Researcher: The target is a type III secretion protein from Mesorhizobium.

Target sequence: MPSCGNRRPPMSRWKRRNNGCGRSSMKEHEMISRLRDLRQRREQRSRKMVIRSQAEARRAASHVQQTADAIAAHRRRAVADEQAAFDAMIGQPVTMPSLHRLQGKFEKAAAEAMQLEDSRKAAGAAEEKCSADLAEARRRHHSHFKAVTKLDRLLEQLTRRAVGRQTAITELGEEDDRGGMPTSGDRS

Starting minibinder: PNLTDEEQIYEVGEKMAQPYPDQIDVLIDQVQEQFAQGLSKEADARIAKLLAQMGENVAKIEAIQ

Backbone model:
Amino acid sequence: MPSCGNRRPPMSRWKRRNNGCGRSSMKEHEMISRLRDLRQRREQRSRKMVIRSQAEARRAASHVQQTADAIAAHRRRAVADEQAAFDAMIGQPVTMPSLHRLQGKFEKAAAEAMQLEDSRKAAGAAEEKCSADLAEARRRHHSHFKAVTKLDRLLEQLTRRAVGRQTAITELGEEDDRGGMPTSGDRS
Amino acid sequence: PNLTDEEQIYEVGEKMAQPYPDQIDVLIDQVQEQFAQGLSKEADARIAKLLAQMGENVAKIEAIQ
């Protein structure tokens, strides 16, 4: 380890000894708090991923509904057009040009129905993927949330213990007040 | 990902020491159990072990640079 001249200046050895005990407890809390903050940043990032994944899943579900509605609308129109074409032919001679036009309309409607079914299948697949992505994002967030919660509980316990030690030391110092003693020095 | 340098160091260290993340969580659980049992001396020793493991993970990250 390099011993640069910019190391912390030495404290008096009396203050260092007293601060060493308090400094050790303060250092423990500081190090664990840094880990907690890093885990919290992961938790916050994963929470944002859940929010994004939820929005994507809602859009995918809306798109599936839109493709379903488009198929239903196209089916109703195709049935109505077919019905109208048959009604128009009742009791009438049929010409070859009119049959060719009608055949072209039915072929176009069938091709459009196939395109709509392909779109529905693609929207369904996209929705399934978005649902899987959301489930994964939720699992990751739950794991990070639990990791932060563990450290919050530990930090709380360390704080309560430090306060309890300080209270006990203060009470013992008042009862054991001995003139000329340096300081108990356990306050931080 | 848009992590700070410090976050990247901790993220890499936890990934590189995959058995160590389990050890950190186990040590945290043991400290909390020992606090609940009033085993103050044992909890202090466990906290020291936890901090040593955290320091070891940081050292691994710095060695990768």

Modeller: All structures and binding effects here are computed predictions rather than measurements.

Researcher: The first round replaces two binder residues, Phe35 to Ile and Asp44 to Ala. What happens?

Modeller: The pair is predicted to destabilize the complex. In the starting design, which remains the parent, Phe35 lies against target Gln157, Leu158 and Arg161, while Asp44 forms salt bridges with target Arg161 and Arg165. Alanine cannot make those bridges, but the variant has no reliable placement, and either replacement could be responsible.

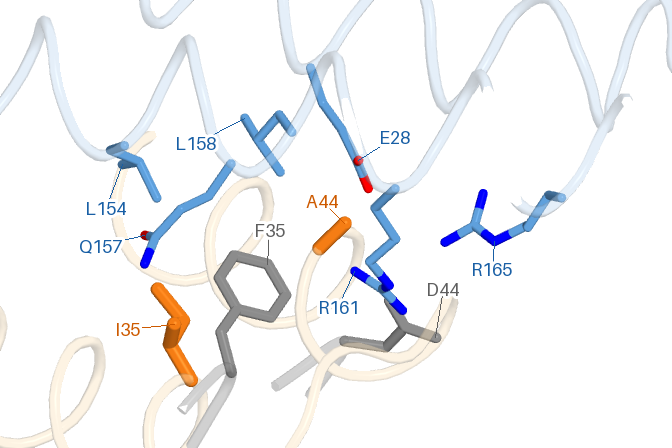
Phe35 to Ile and Asp44 to Ala, overlaid on the parent's pose near target Gln157, Leu158, Arg161 and Arg165, with old side chains gray, new ones orange and target residues blue. Dashes in these pictures mark polar contacts in a single prediction; the discussion ignores those that don't recur across predictions.

Researcher: What about Leu3 to Tyr with Asp44 to Gly?

Modeller: Computed binding goes down, so the parent stays. Binder Leu3 sits in a loop without a steady partner. Glycine removes Asp44's charge and may loosen the second helix, a plausible cause, though the new contacts are uncertain.

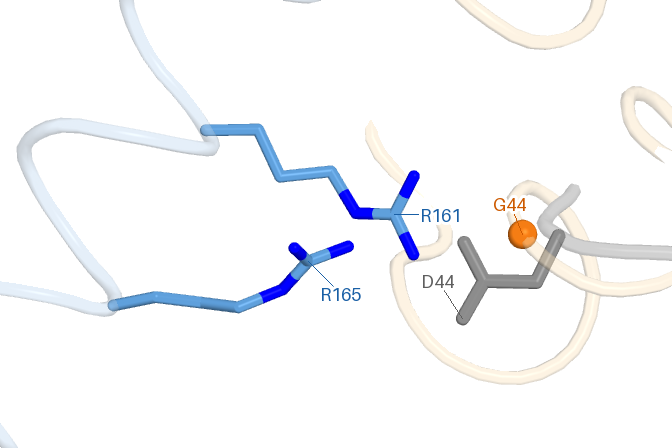
Asp44 to Gly, overlaid on the parent's pose beside target Arg161 and Arg165.

Researcher: And Glu14 to Asp alone, in the first helix?

Modeller: Computed binding is essentially unchanged, and the replacement is not kept. The shorter acid only grazes target Arg42, where glutamate makes a salt bridge. A new bridge between binder Asp22 and target Arg39 may compensate.

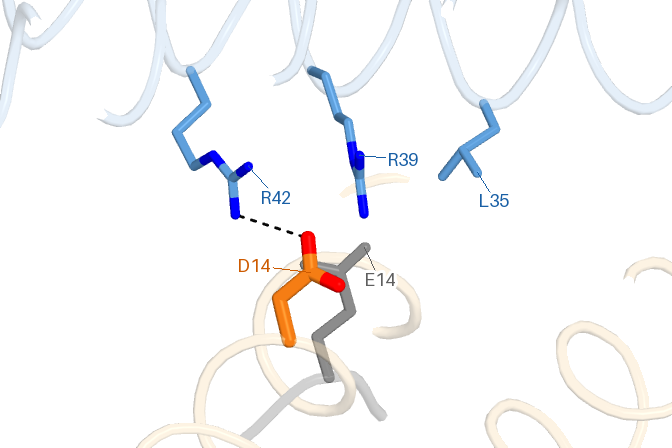
Glu14 to Asp, with target Leu35, Arg39 and Arg42.

Researcher: How do Ser40 to Tyr and Leu51 to Lys fare?

Modeller: They are expected to hurt and are dropped. The parent's loop residue Ser40 just brushes target Arg161, while its Leu51 nestles against target Glu28, Met31 and Ile32. The variant cannot be placed confidently, but a charged lysine probably suits that largely oily patch poorly.

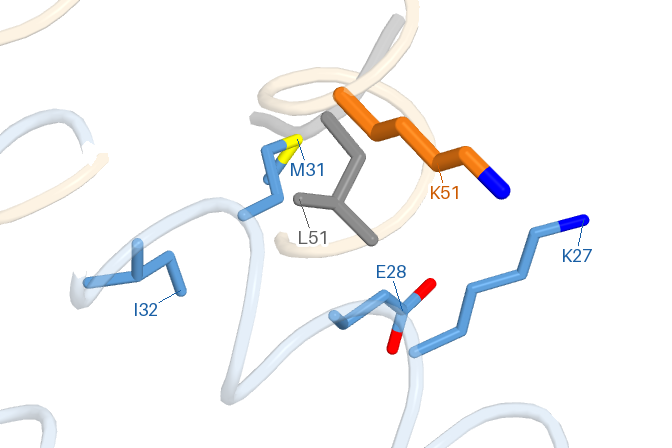
Leu51 to Lys, with target Lys27, Glu28, Met31 and Ile32.

Researcher: What comes of Glu11 to Lys with Glu14 to Arg?

Modeller: This variant is less likely to bind, by the model, and is set aside. In the parent, Glu11 grazes target Arg45 and Glu14 pairs with target Arg42. Positive charges facing those arginines presumably repel them, although no dependable pose shows it.

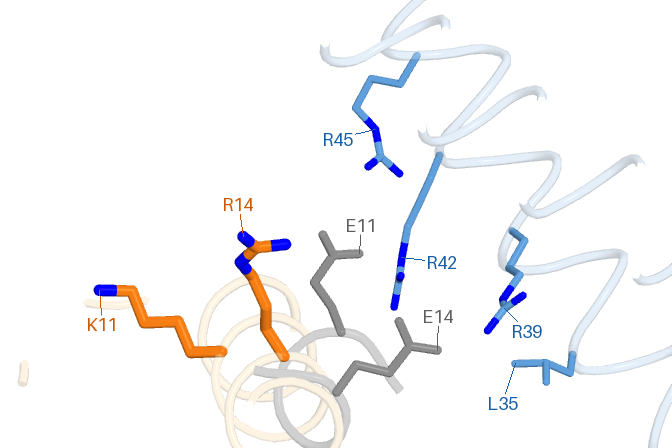
Glu11 to Lys and Glu14 to Arg, overlaid on the parent's pose near target Arg39, Arg42 and Arg45.

Researcher: And Leu51 to Met?

Modeller: Computed binding holds about level, so the parent stays. Methionine, also hydrophobic, keeps leucine's contacts with target Glu28, Met31 and Ile32. The binder shifts, separating its Tyr10 from target Leu38 and breaking its Glu14 bridge to target Arg42, at no evident net cost.

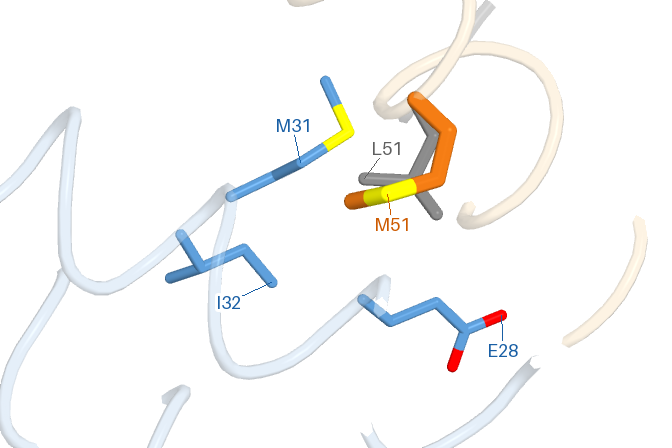
Leu51 to Met, with target Glu28, Met31 and Ile32.

Researcher: What if Glu14 to Asp and Phe35 to Ile come together?

Modeller: They are predicted to stabilize the complex, and this variant becomes the parent. Asp14 keeps the bridge to target Arg42. Ile35 retains only target Arg161 among phenylalanine's partners, but binder Gln32 gains a hydrogen bond to target Gln157, and binder Ile47 reaches target Leu158.

Since Asp14 alone is neutral, the smaller isoleucine may be letting its neighbours settle closer. That also points to losing Asp44 as the problem in the first round.

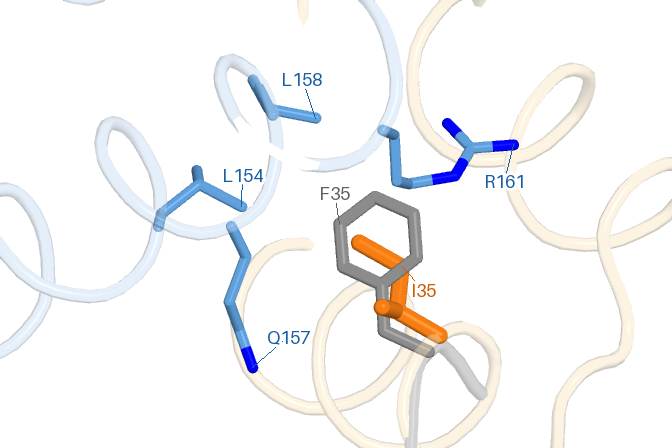
Phe35 to Ile, with target Leu154, Gln157, Leu158 and Arg161.

Researcher: From that parent, what do Pro1 to Trp and Glu11 to Thr do?

Modeller: They are expected neither to help nor to hurt, and are not kept. Neither residue at binder position 1 holds a steady contact. Thr11 gives up the bridge that Glu11 makes to target Arg42 in this parent, and the pose shifts, parting binder Glu7 from target Arg41. Those bridges seem dispensable.

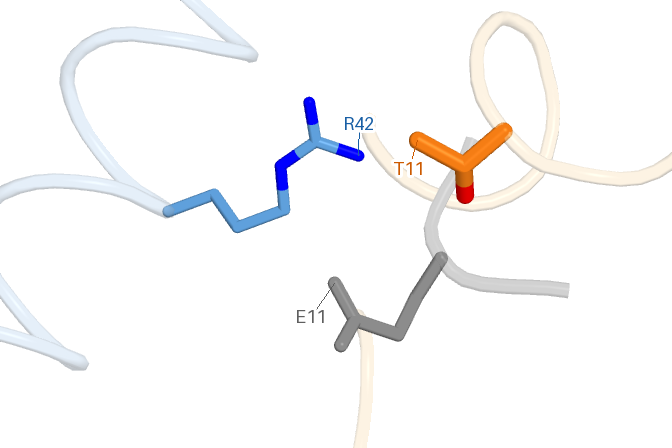
Glu11 to Thr near target Arg42, with the parent overlaid on the new pose.

Researcher: How about Tyr10 to Ala with Ser40 to Tyr?

Modeller: Computed binding goes down sharply, so both are dropped. The parent's Tyr10 rests on target Leu38, and its Ser40 now hydrogen-bonds to target Arg161. Alanine offers less packing surface and tyrosine may crowd the loop, but the new contacts are unresolved and the effects cannot be separated.

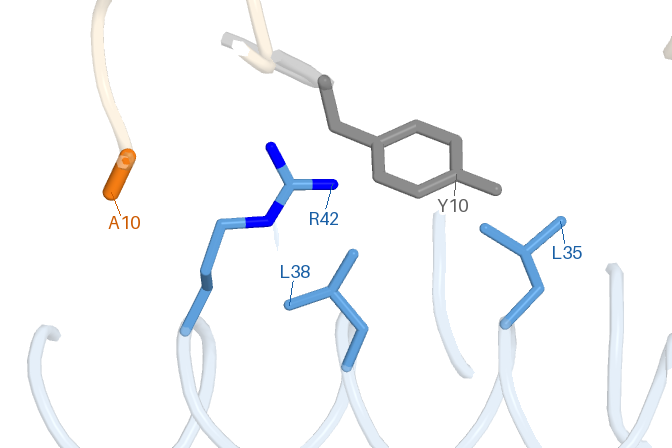
Tyr10 to Ala, overlaid on the parent's pose near target Leu35, Leu38 and Arg42.

Researcher: And Ile35 to Glu with Ile47 to Tyr?

Modeller: They are predicted to destabilize the complex greatly, and the parent stands. Ile35 leans on target Arg161, and Ile47 on target Glu28 and Leu158. No trustworthy pose emerges; a charge and a bulky ring may both fit badly where compact hydrophobic side chains sit.

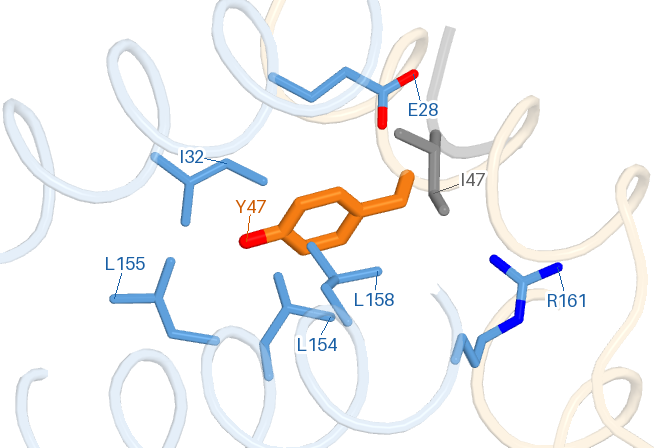
Ile47 to Tyr, overlaid on the parent's pose near target Glu28, Ile32, Leu158 and Arg161.

Researcher: What about Pro1 to Asp with Ile47 to Ser?

Modeller: By the model, this variant is far less likely to bind, and it is discarded. Its placement is uncertain, but binder Pro1 has no steady contact to lose. The likelier cause is that small, polar serine cannot match isoleucine's packing against target Glu28 and Leu158.

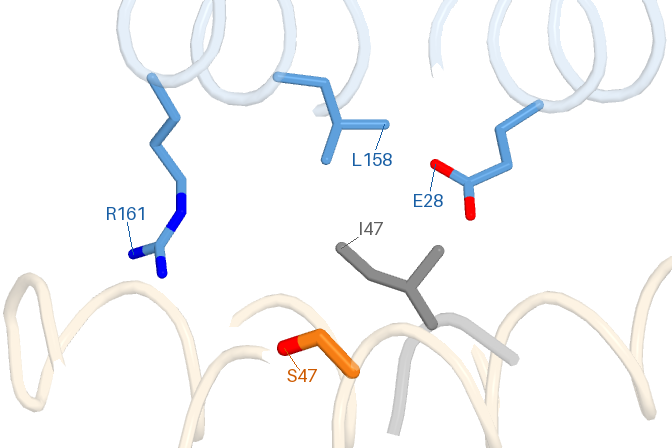
Ile47 to Ser, with target Glu28, Leu158 and Arg161.

Researcher: And Tyr10 to Phe with Ile35 to Asp?

Modeller: They are expected to hurt badly, so neither is kept. Phenylalanine preserves the ring that meets target Leu38, which casts more suspicion on Asp35, though no reliable pose confirms it. Both variants with an acid at binder position 35 fare poorly, despite target Arg161 nearby.

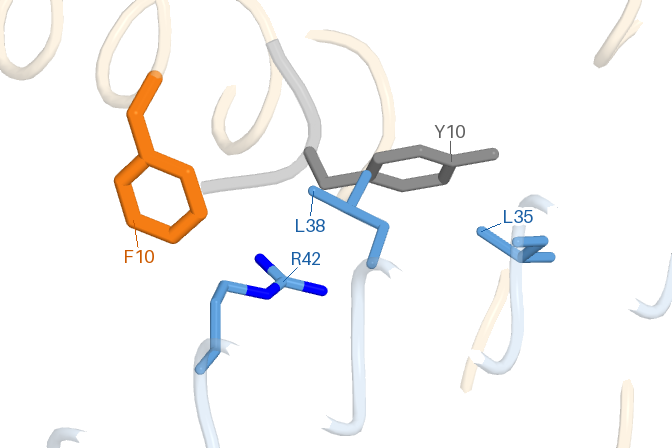
Tyr10 to Phe, overlaid on the parent's pose near target Leu35, Leu38 and Arg42.

Researcher: What follows from Tyr10 to Gln with Ala43 to Trp?

Modeller: Computed binding goes down, and the parent stays. The binder shifts, with Gln10 against target Arg45 instead of Leu38, while Trp43, like alanine, only skims target Arg161. Binder Asn2 and Glu7 gain target Arg52, and binder Leu3 gains target Met49. The losses may outweigh this: Glu7 leaves target Leu38 and Arg41, and binder Gln32 loses its hydrogen bond to the backbone of target Lys150.

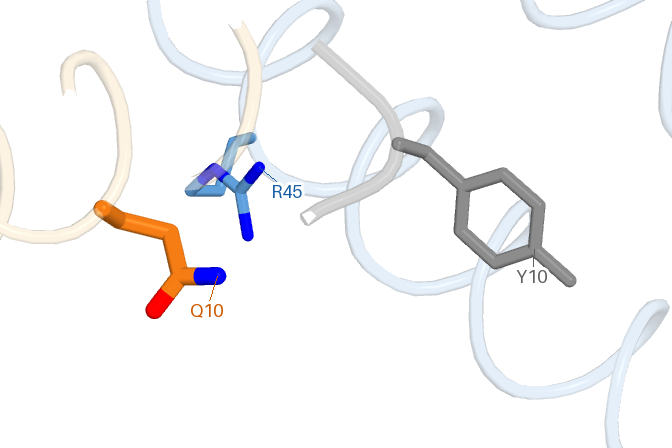
Tyr10 to Gln near target Arg45, with the parent overlaid on the new pose.

Researcher: And Gln34 to Thr, in the first helix?

Modeller: Computed binding goes up sharply, making this the parent. Gln34 has no steady contact and Thr34 hardly reaches target Arg161, so local contacts do not explain the gain. The pose shifts: binder Glu7 trades target Leu38 and Arg41 for a bridge to Arg52, binder Tyr10 moves from target Leu38 to Arg45, and binder Asp14 gains a bridge to that arginine. The benefit may come from this repositioning.

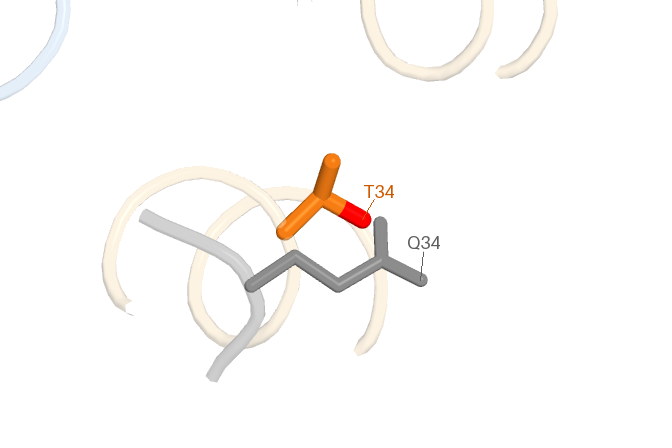
Gln34 to Thr, with no target residue near enough to draw.

Researcher: What do Tyr10 to His and Pro21 to His do?

Modeller: They are predicted to stabilize the complex, and both are kept. His10 lies against target Arg45, as tyrosine does. Where Pro21 only brushes target Arg39 and Arg42, His21 packs against both and hydrogen-bonds to Arg39.

Binder Gln18 gains a hydrogen bond to target Arg42 as binder Asp14 loses its bridge there. Binder Asp25 and Gln32 add packing against target Lys150 and Gln157, while binder Ile28 and Ile35 leave target Leu151 and Leu158. His21 looks influential, but no variant isolates it.

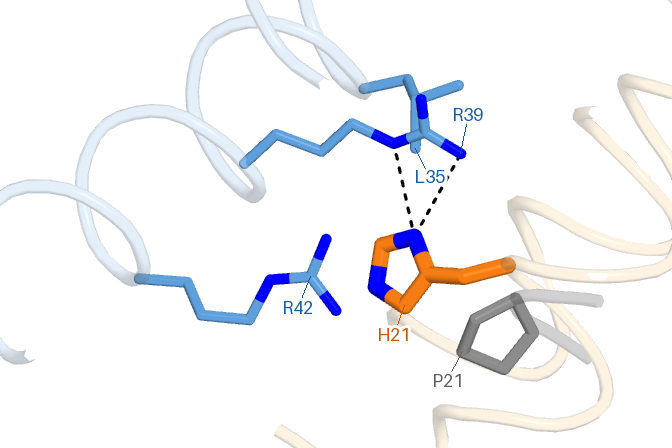
Pro21 to His, with target Leu35, Arg39 and Arg42.

Researcher: Which design is best overall?

Modeller: The one carrying Tyr10 to His, Glu14 to Asp, Pro21 to His, Gln34 to Thr and Phe35 to Ile. By the model, it is far more likely to bind than the start, and its interface is confidently predicted.

Its sequence: PNLTDEEQIHEVGDKMAQPYHDQIDVLIDQVQETIAQGLSKEADARIAKLLAQMGENVAKIEAIQ

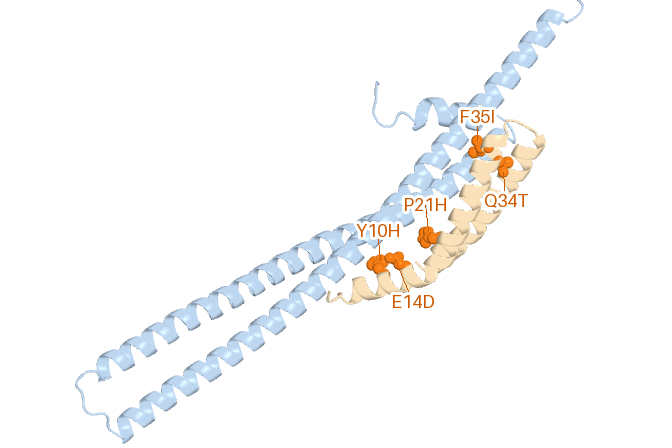
The final complex, with the target pale blue, the binder pale orange and side chains that differ from the start as orange spheres.

Researcher: What does this target want from a binder?

Modeller: The predictions favor acids facing its positively charged helices. Binder Glu7, Asp14, Asp25 and Asp29 pair with target Arg52, Arg45, Arg39 and Lys150 respectively, and binder Asp44 with target Arg161 and Arg165. Binder Gln18, His21 and Gln32 supply hydrogen bonds.

They also favor hydrophobic packing, with binder Ile24, Ile28, Val31, Leu51, Met54 and Val58 covering target Met31, Leu35, Leu154 and Leu158. Isoleucine suits binder positions 35 and 47, methionine is tolerated at 51, and threonine at 34 seems to help indirectly.

Judging from paired replacements, where blame is less certain, they argue against positive charges at binder positions 11, 14 and 51, acids at 35, tyrosine at 40, serine or tyrosine at 47, and removing the acid at 44.